Biochemist: The binder covers a surface of strands, loops and short helices on a bacterial GDP-mannose pyrophosphatase. It is a 70-residue minibinder with three helices and a tail.

Target sequence: MKKEDKPWKTLSKQTIYENPWIRIEHHEVINPSNKEGIYGLVHFKNVAVSVFPLDDDGNTYLVGQYRYTLDTYSWELPEGGCLIQENEIPLKAAKRELEEETGLKALEWHELGSCFLSNSVTDERAFMYLAKNLQQGAAAPEETESLVIKKLPVKQVFDMVDRGEIQDALSIITILKVKALIS

Starting binder: SLSREEQRALAEAKLARFEELMESGSSDLEDHAEAGRLFDELAQMAGQGFMSEEQRKELRRVYRQGRWRR

Backbone model:
């Protein structure tokens, strides 16, 4: 399918809310059935990155943090924002976020691809990485003080996904991609 | 068209306003929108090479440490 053959027509766009991270829009459209409709969407100004750090002993690292939107703690891979509008390359952001959240650096990086996280409501995209040959890096900035770090064998992480103890979609996808590579 | 020096001065003014908004804790939706537009403008200027390395570092610091950070 080509972009120029798209089955939607935008009649109007209205910004409902905006801040430095998101823009919420209301569109009036002609849908693919050629009928008038509406579409509410969230535009993300950044992209996300996710990193699976893997040491030589078969351990990885999870980050525990409180997720305001869920009103609970969440176990996740190291994740962060890539300032794509500033032309930051996703790999550079992945390296920065790994060090800031865990204090680790890695000498070996593998791209695991990208995904859209909820494409019917938002254009948020994420890039996923496997980081190997881990090294101890510099002390983390203030953001590390708000995070809980858990080092554990990768098999336990795979089991946590199976048991529903990791529910962040980006983490789950990244973990399962790594599982496929090393199994 | 603006010179490199003029571009850096413009970015500095926008950064000062952006930081003021991000530190304010304002609940005014127009302040949120202004901050959003300033971020877009600053990020574009950074990507076009119109900001110094120090200005880019400050933009990232303010963006990550602002009161509206997730």

What sits at the interface?

Structural biologist: The binder's second and third helices meet the target's nonpolar Pro20, Trp21 and Leu83, with charged residues such as Lys45 and Glu86 around them. All structures and binding effects here are computed, not measured. Each trial makes swaps in the parent, the best binder so far.

Biochemist: What do A35V and R56F do to binding?

Structural biologist: They greatly weaken predicted binding. The binder's Ala35 rested against target Pro20, and its Arg56 formed a salt bridge with target Glu86. Phenylalanine cannot make that bridge, and valine may crowd the proline, but the variant has no reliable placement to check.

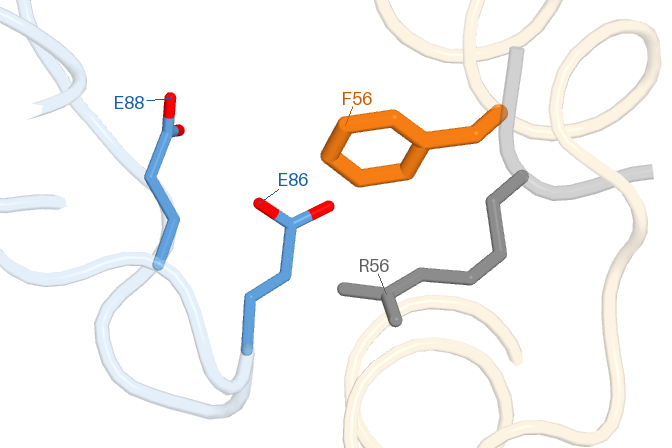
R56F near target Glu86 and Glu88, with the old side chain gray, the new one orange and target residues blue. The close-ups each come from a single predicted structure, whose polar contacts are dashed; the text goes by what most predictions agree on, which may be fewer bonds.

Biochemist: Will R56Y and R64M let the binder engage more strongly?

Structural biologist: No, far less strongly in the prediction, and its position is uncertain. Removing binder Arg64's charge beside target Arg96 might ease repulsion, but the partner for target Glu86 at position 56 is again gone.

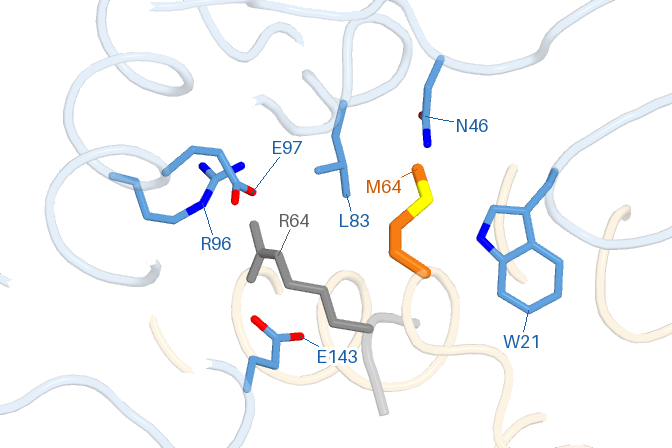
R64M, overlaid on the parent's pose, near target Arg96 and Glu97.

Biochemist: Do F39W, D40A, A46F and R70Q reduce affinity?

Structural biologist: Yes, predicted affinity drops, with no dependable pose. Alanine cannot keep binder Asp40's salt bridge to target Lys45. Larger rings may also fit poorly at 39, against target Pro20 and Leu83, and at 46, against target Glu86.

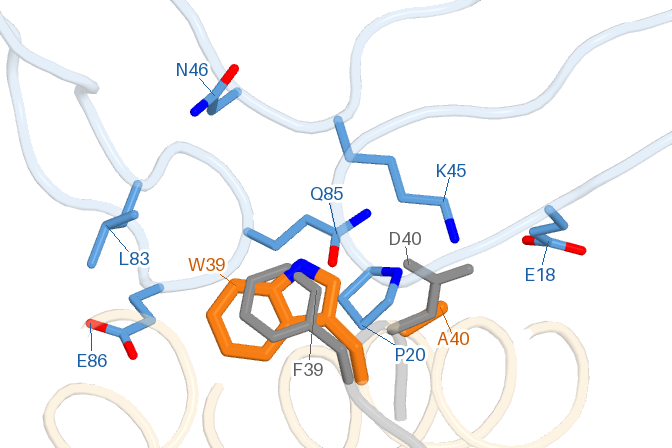
F39W and D40A with target Pro20, Lys45 and Leu83.

Biochemist: Does binding rise after F18A, L29H, R56K and R60K?

Structural biologist: No, it is predicted to fall, and the docking is unresolved. Binder Phe18 and Leu29 offered nonpolar surface to target Pro20 and Tyr17. The lysines keep their charge, but may not reproduce arginine's reach toward target Glu86.

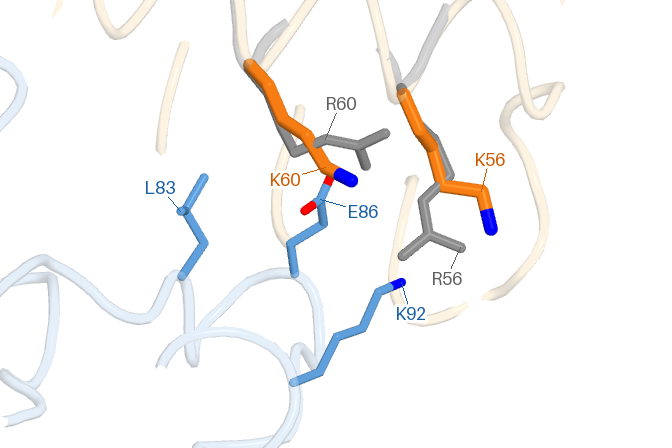
R60K and R56K, overlaid on the parent's pose, near target Leu83 and Glu86.

Biochemist: Is the R64Q, R69A variant worse than the parent?

Structural biologist: Yes, it is computed to bind worse. Binder Arg64 lay against target Arg96, and binder Arg69 against target Trp21. Alanine would cover less of that ring, though the new geometry is too uncertain to tell.

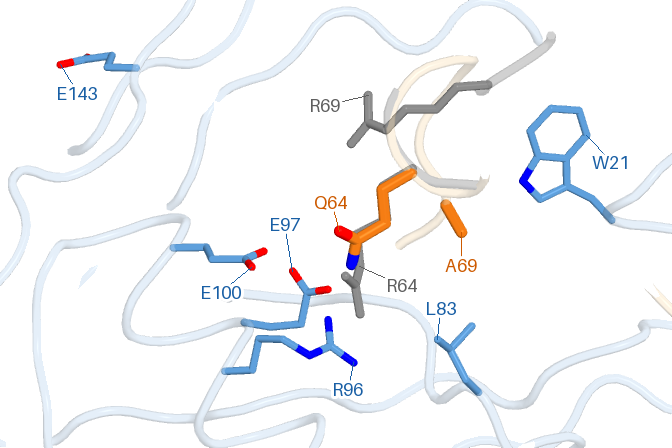
R64Q and R69A with target Trp21, Arg96 and Glu97.

Biochemist: What about H32Q with Y63W?

Structural biologist: They strengthen predicted binding, giving a new parent with a shifted pose. Binder Gln32 touches target Asn19, where histidine hydrogen-bonded to target Tyr17. Binder Trp63 trades tyrosine's hydrogen bond to target Asn46 for one to the Pro20 backbone, and nestles among target Pro20, Trp21, Asn46 and Leu83. A broad ring with a hydrogen-bond donor plausibly suits this patch, though either swap could be responsible.

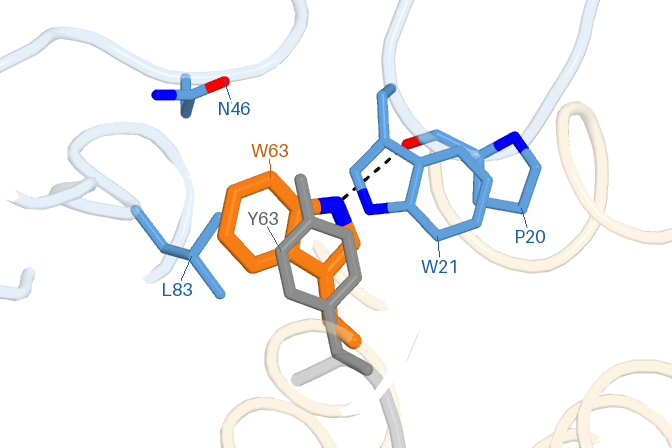
Y63W among target Pro20, Trp21, Asn46 and Leu83.

Biochemist: Will D40H, A46V, R56A and R70K tighten the hold?

Structural biologist: No, the modelled hold loosens. Salt bridges vanish from binder 40 to target Arg23 and Lys45, from 56 to target Glu86, and from 70 to target Glu79. Binder Lys70 makes backbone hydrogen bonds instead, and Val46 only grazes the target. The lost charge pairs probably matter.

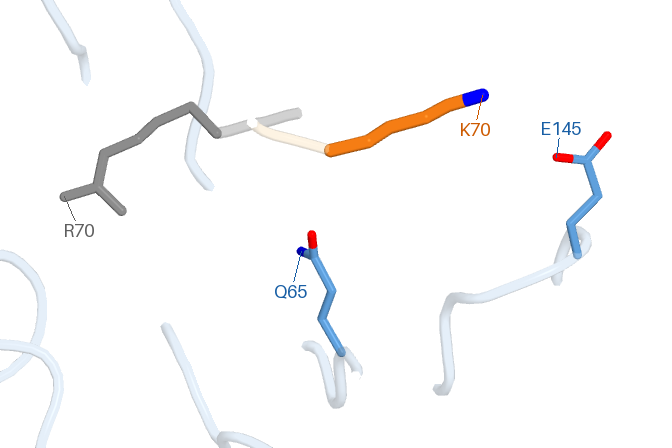
R70K, with the parent overlaid on the new pose, near target Gln65 and Glu145.

Biochemist: Do L29F, R37P, R69N and R70G cost affinity?

Structural biologist: Yes, a great deal of predicted affinity, and no clear pose emerges. Proline may disrupt the binder's second helix. Its tail also loses the arginines that paired with target Glu101 and Glu79, so several causes are possible.

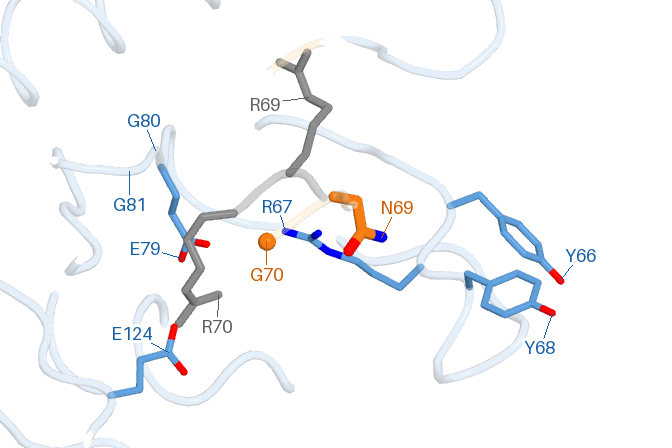
R70G and R69N near target Arg67, Glu79 and Gly80.

Biochemist: Does binding rise with F18M, Q32R, D40E and R70V?

Structural biologist: No, it falls steeply in the calculation, leaving the arrangement in doubt. Binder Glu40 keeps its charge, but valine at 70 cannot pair with target Glu79. The binder also loses a ring against target Pro20 and puts a charge beside target Asn19.

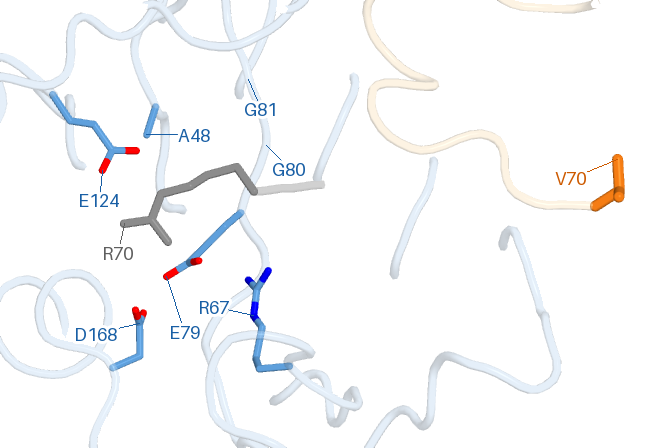
R70V, overlaid on the parent's pose, near target Arg67, Glu79 and Glu124.

Biochemist: Is the R64K, W68R variant a worse binder?

Structural biologist: No, it is predicted to be better, and becomes the parent. Binder Lys64 keeps the salt bridges arginine had by now formed with target Glu97 and Glu100, without crowding the like-charged target Arg96. Position 68 exchanges contact with target Trp21 and Ile22 for a backbone hydrogen bond with target Arg67. Reduced repulsion may help, but neither swap is isolated.

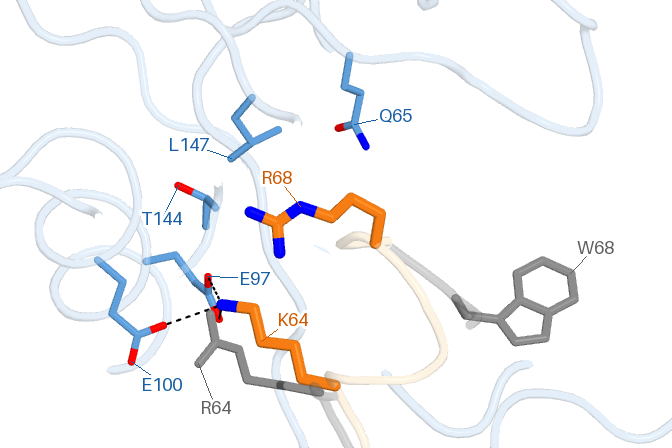
W68R and R64K, with the parent overlaid on the new pose, near target Gln65, Glu97 and Glu100.

Biochemist: How do G47Y and K64S affect binding?

Structural biologist: They weaken it in the model. Binder Tyr47 meets target Gln85, replacing glycine's backbone bond to target Asn87. Binder Ser64, short and neutral, loses the bridges to target Glu97 and Glu100, the likelier cost.

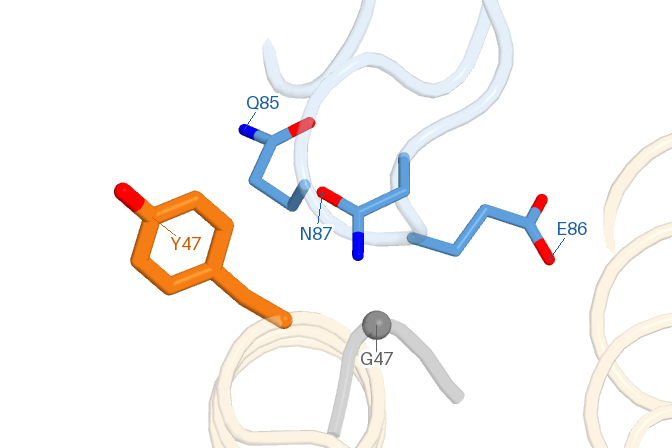
G47Y beside target Gln85, Glu86 and Asn87.

Biochemist: Will M22G and R67E give stronger engagement?

Structural biologist: No, weaker engagement is expected. Binder Glu67 still touches target Trp21, as arginine did. Glycine at 22 gives up methionine's cover over target Pro20 and Trp21, and may also loosen the binder's first helix.

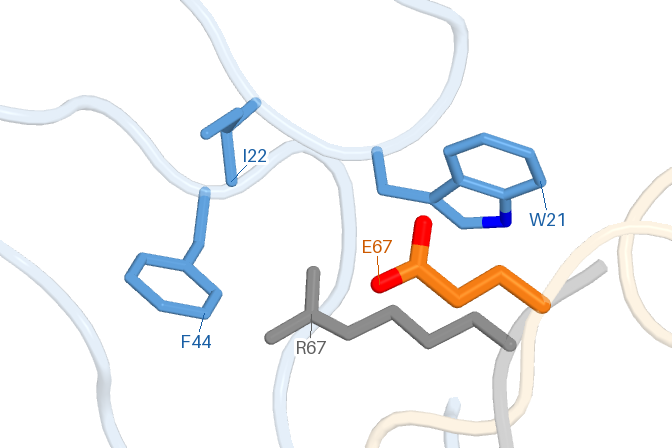
R67E with target Trp21, Ile22 and Phe44.

Biochemist: Do A35Q, G36Y, Q44R and R67Y lower affinity?

Structural biologist: Yes, sharply as predicted, with no trustworthy placement. Binder Ala35 sat against target Pro20, and binder Gly36's backbone hydrogen-bonded to target Lys45. So close an approach probably leaves little room for large side chains.

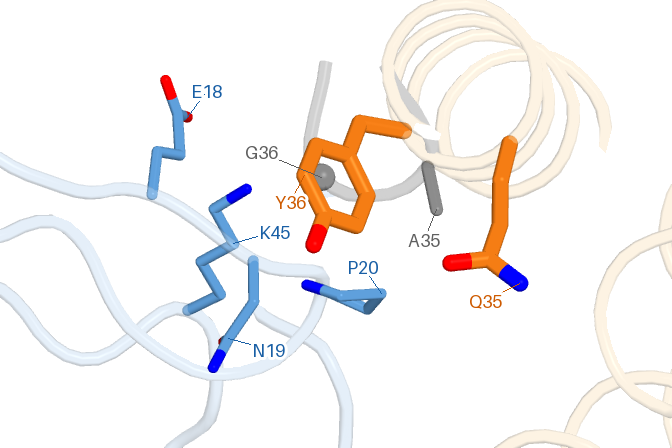
G36Y and A35Q near target Glu18, Pro20 and Lys45.

Biochemist: Does binding go up after G36Q and R60I?

Structural biologist: No, computed binding falls a long way, and the pose is unsettled. Binder position 36 again gains bulk beside target Lys45, while isoleucine cannot replace binder Arg60's salt bridge to target Glu86.

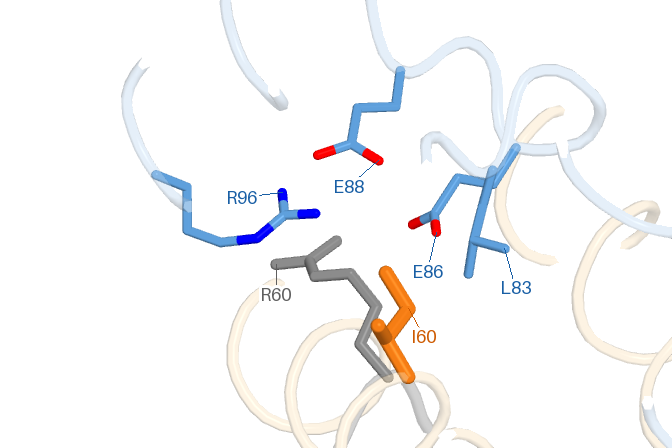
R60I, overlaid on the parent's pose, near target Leu83, Glu86 and Arg96.

Biochemist: Does the E30A, F39L, R67Q, R69M variant bind worse than the parent?

Structural biologist: No, it is predicted to bind far better, and is carried forward. Binder Leu39 touches target Pro20 as well as Lys45 and Leu83. Binder Met69 lies against target Trp21 and Phe44, where arginine only brushed target Glu79 and Gly80. Binder Gln67 stays on target Trp21, and position 30 still makes no steady contact. Fuller nonpolar packing is a plausible explanation, with credit shared among the swaps.

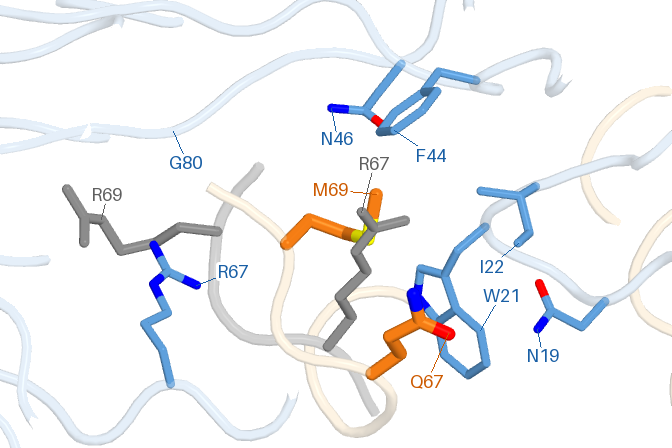
R69M and R67Q near target Trp21, Phe44 and Arg67.

Biochemist: What do F18V and G66F do?

Structural biologist: They weaken predicted binding severely. Binder Phe66 meets target Trp21 more fully than glycine did, but binder Val18 no longer reaches target Pro20, and binder Trp63 loses its packing there too. Uncovering that proline may outweigh the added ring.

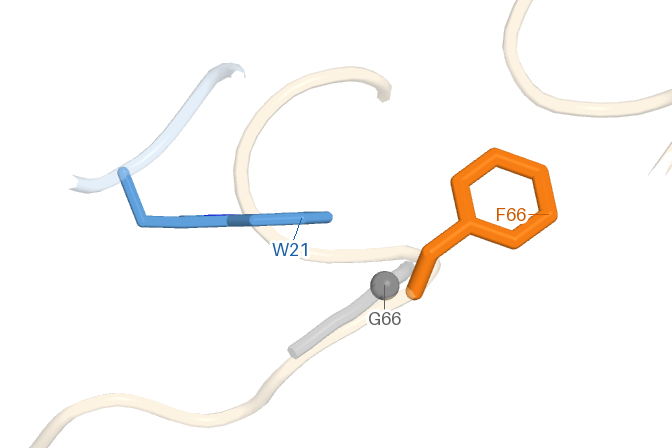
G66F beside target Trp21.

Biochemist: Will A33I and L39I make the binder engage more strongly?

Structural biologist: No, much less strongly by prediction, and the pose moves. Binder 33 loses its backbone-to-backbone hydrogen bond with target Glu18. Binder Ile39 keeps target Pro20 and Leu83 but misses Lys45. Isoleucine branches near the backbone, which may hinder this helix's close fit.

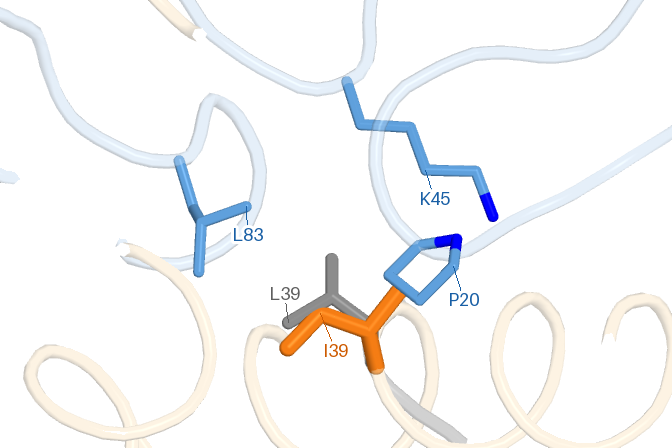
L39I with target Pro20, Lys45 and Leu83.

Biochemist: Do F18L and R68E reduce affinity?

Structural biologist: Yes, predicted affinity drops heavily. Neither new residue holds a steady contact. Binder Leu18 misses target Pro20, which phenylalanine reached. Binder Arg68 had come to pair with target Glu101 and Glu145, which would probably repel a glutamate.

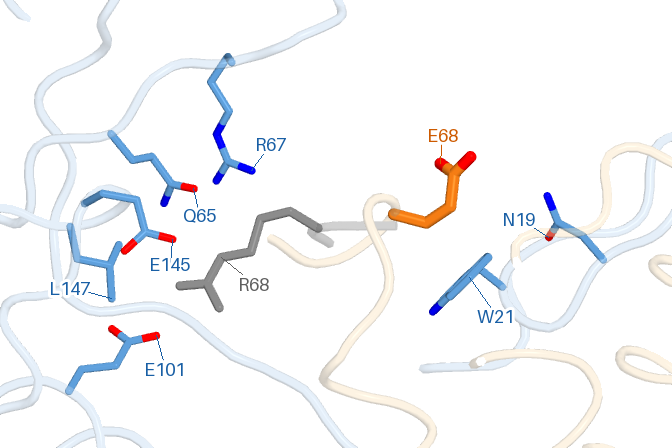
R68E near target Gln65, Glu101 and Glu145.

Biochemist: Which design comes out best overall?

Structural biologist: The one carrying E30A, H32Q, F39L, Y63W, R64K, R67Q, W68R and R69M. Its predicted binding is far better than the start's, and its interface is modelled with confidence.

Final binder: SLSREEQRALAEAKLARFEELMESGSSDLADQAEAGRLLDELAQMAGQGFMSEEQRKELRRVWKQGQRMR

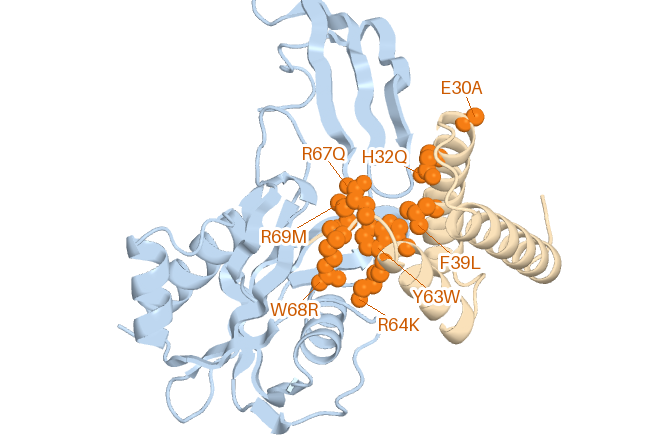
The final complex, with target pale blue, binder pale orange and changed side chains as orange spheres.

Biochemist: So what does this target want?

Structural biologist: The predictions favor nonpolar cover over target Pro20, Trp21, Phe44 and Leu83, supplied by binder Phe18, Met22, Leu39, Trp63 and Met69. They favor small residues at binder 33, 35 and 36, where the second helix lies close.

Around that center, they favor matched charges: binder Asp40 for target Arg23 and Lys45, arginines at 56 and 60 by target Glu86, Lys64 for target Glu97 and Glu100, Arg68 for target Glu101 and Glu145, and Arg70, now paired with target Glu124 and Asp168.

Since every trial combines swaps, these preferences are inferences. They point away from shrinking binder Phe18 or Met22, adding bulk or proline along the second helix, and neutralizing or reversing those paired charges.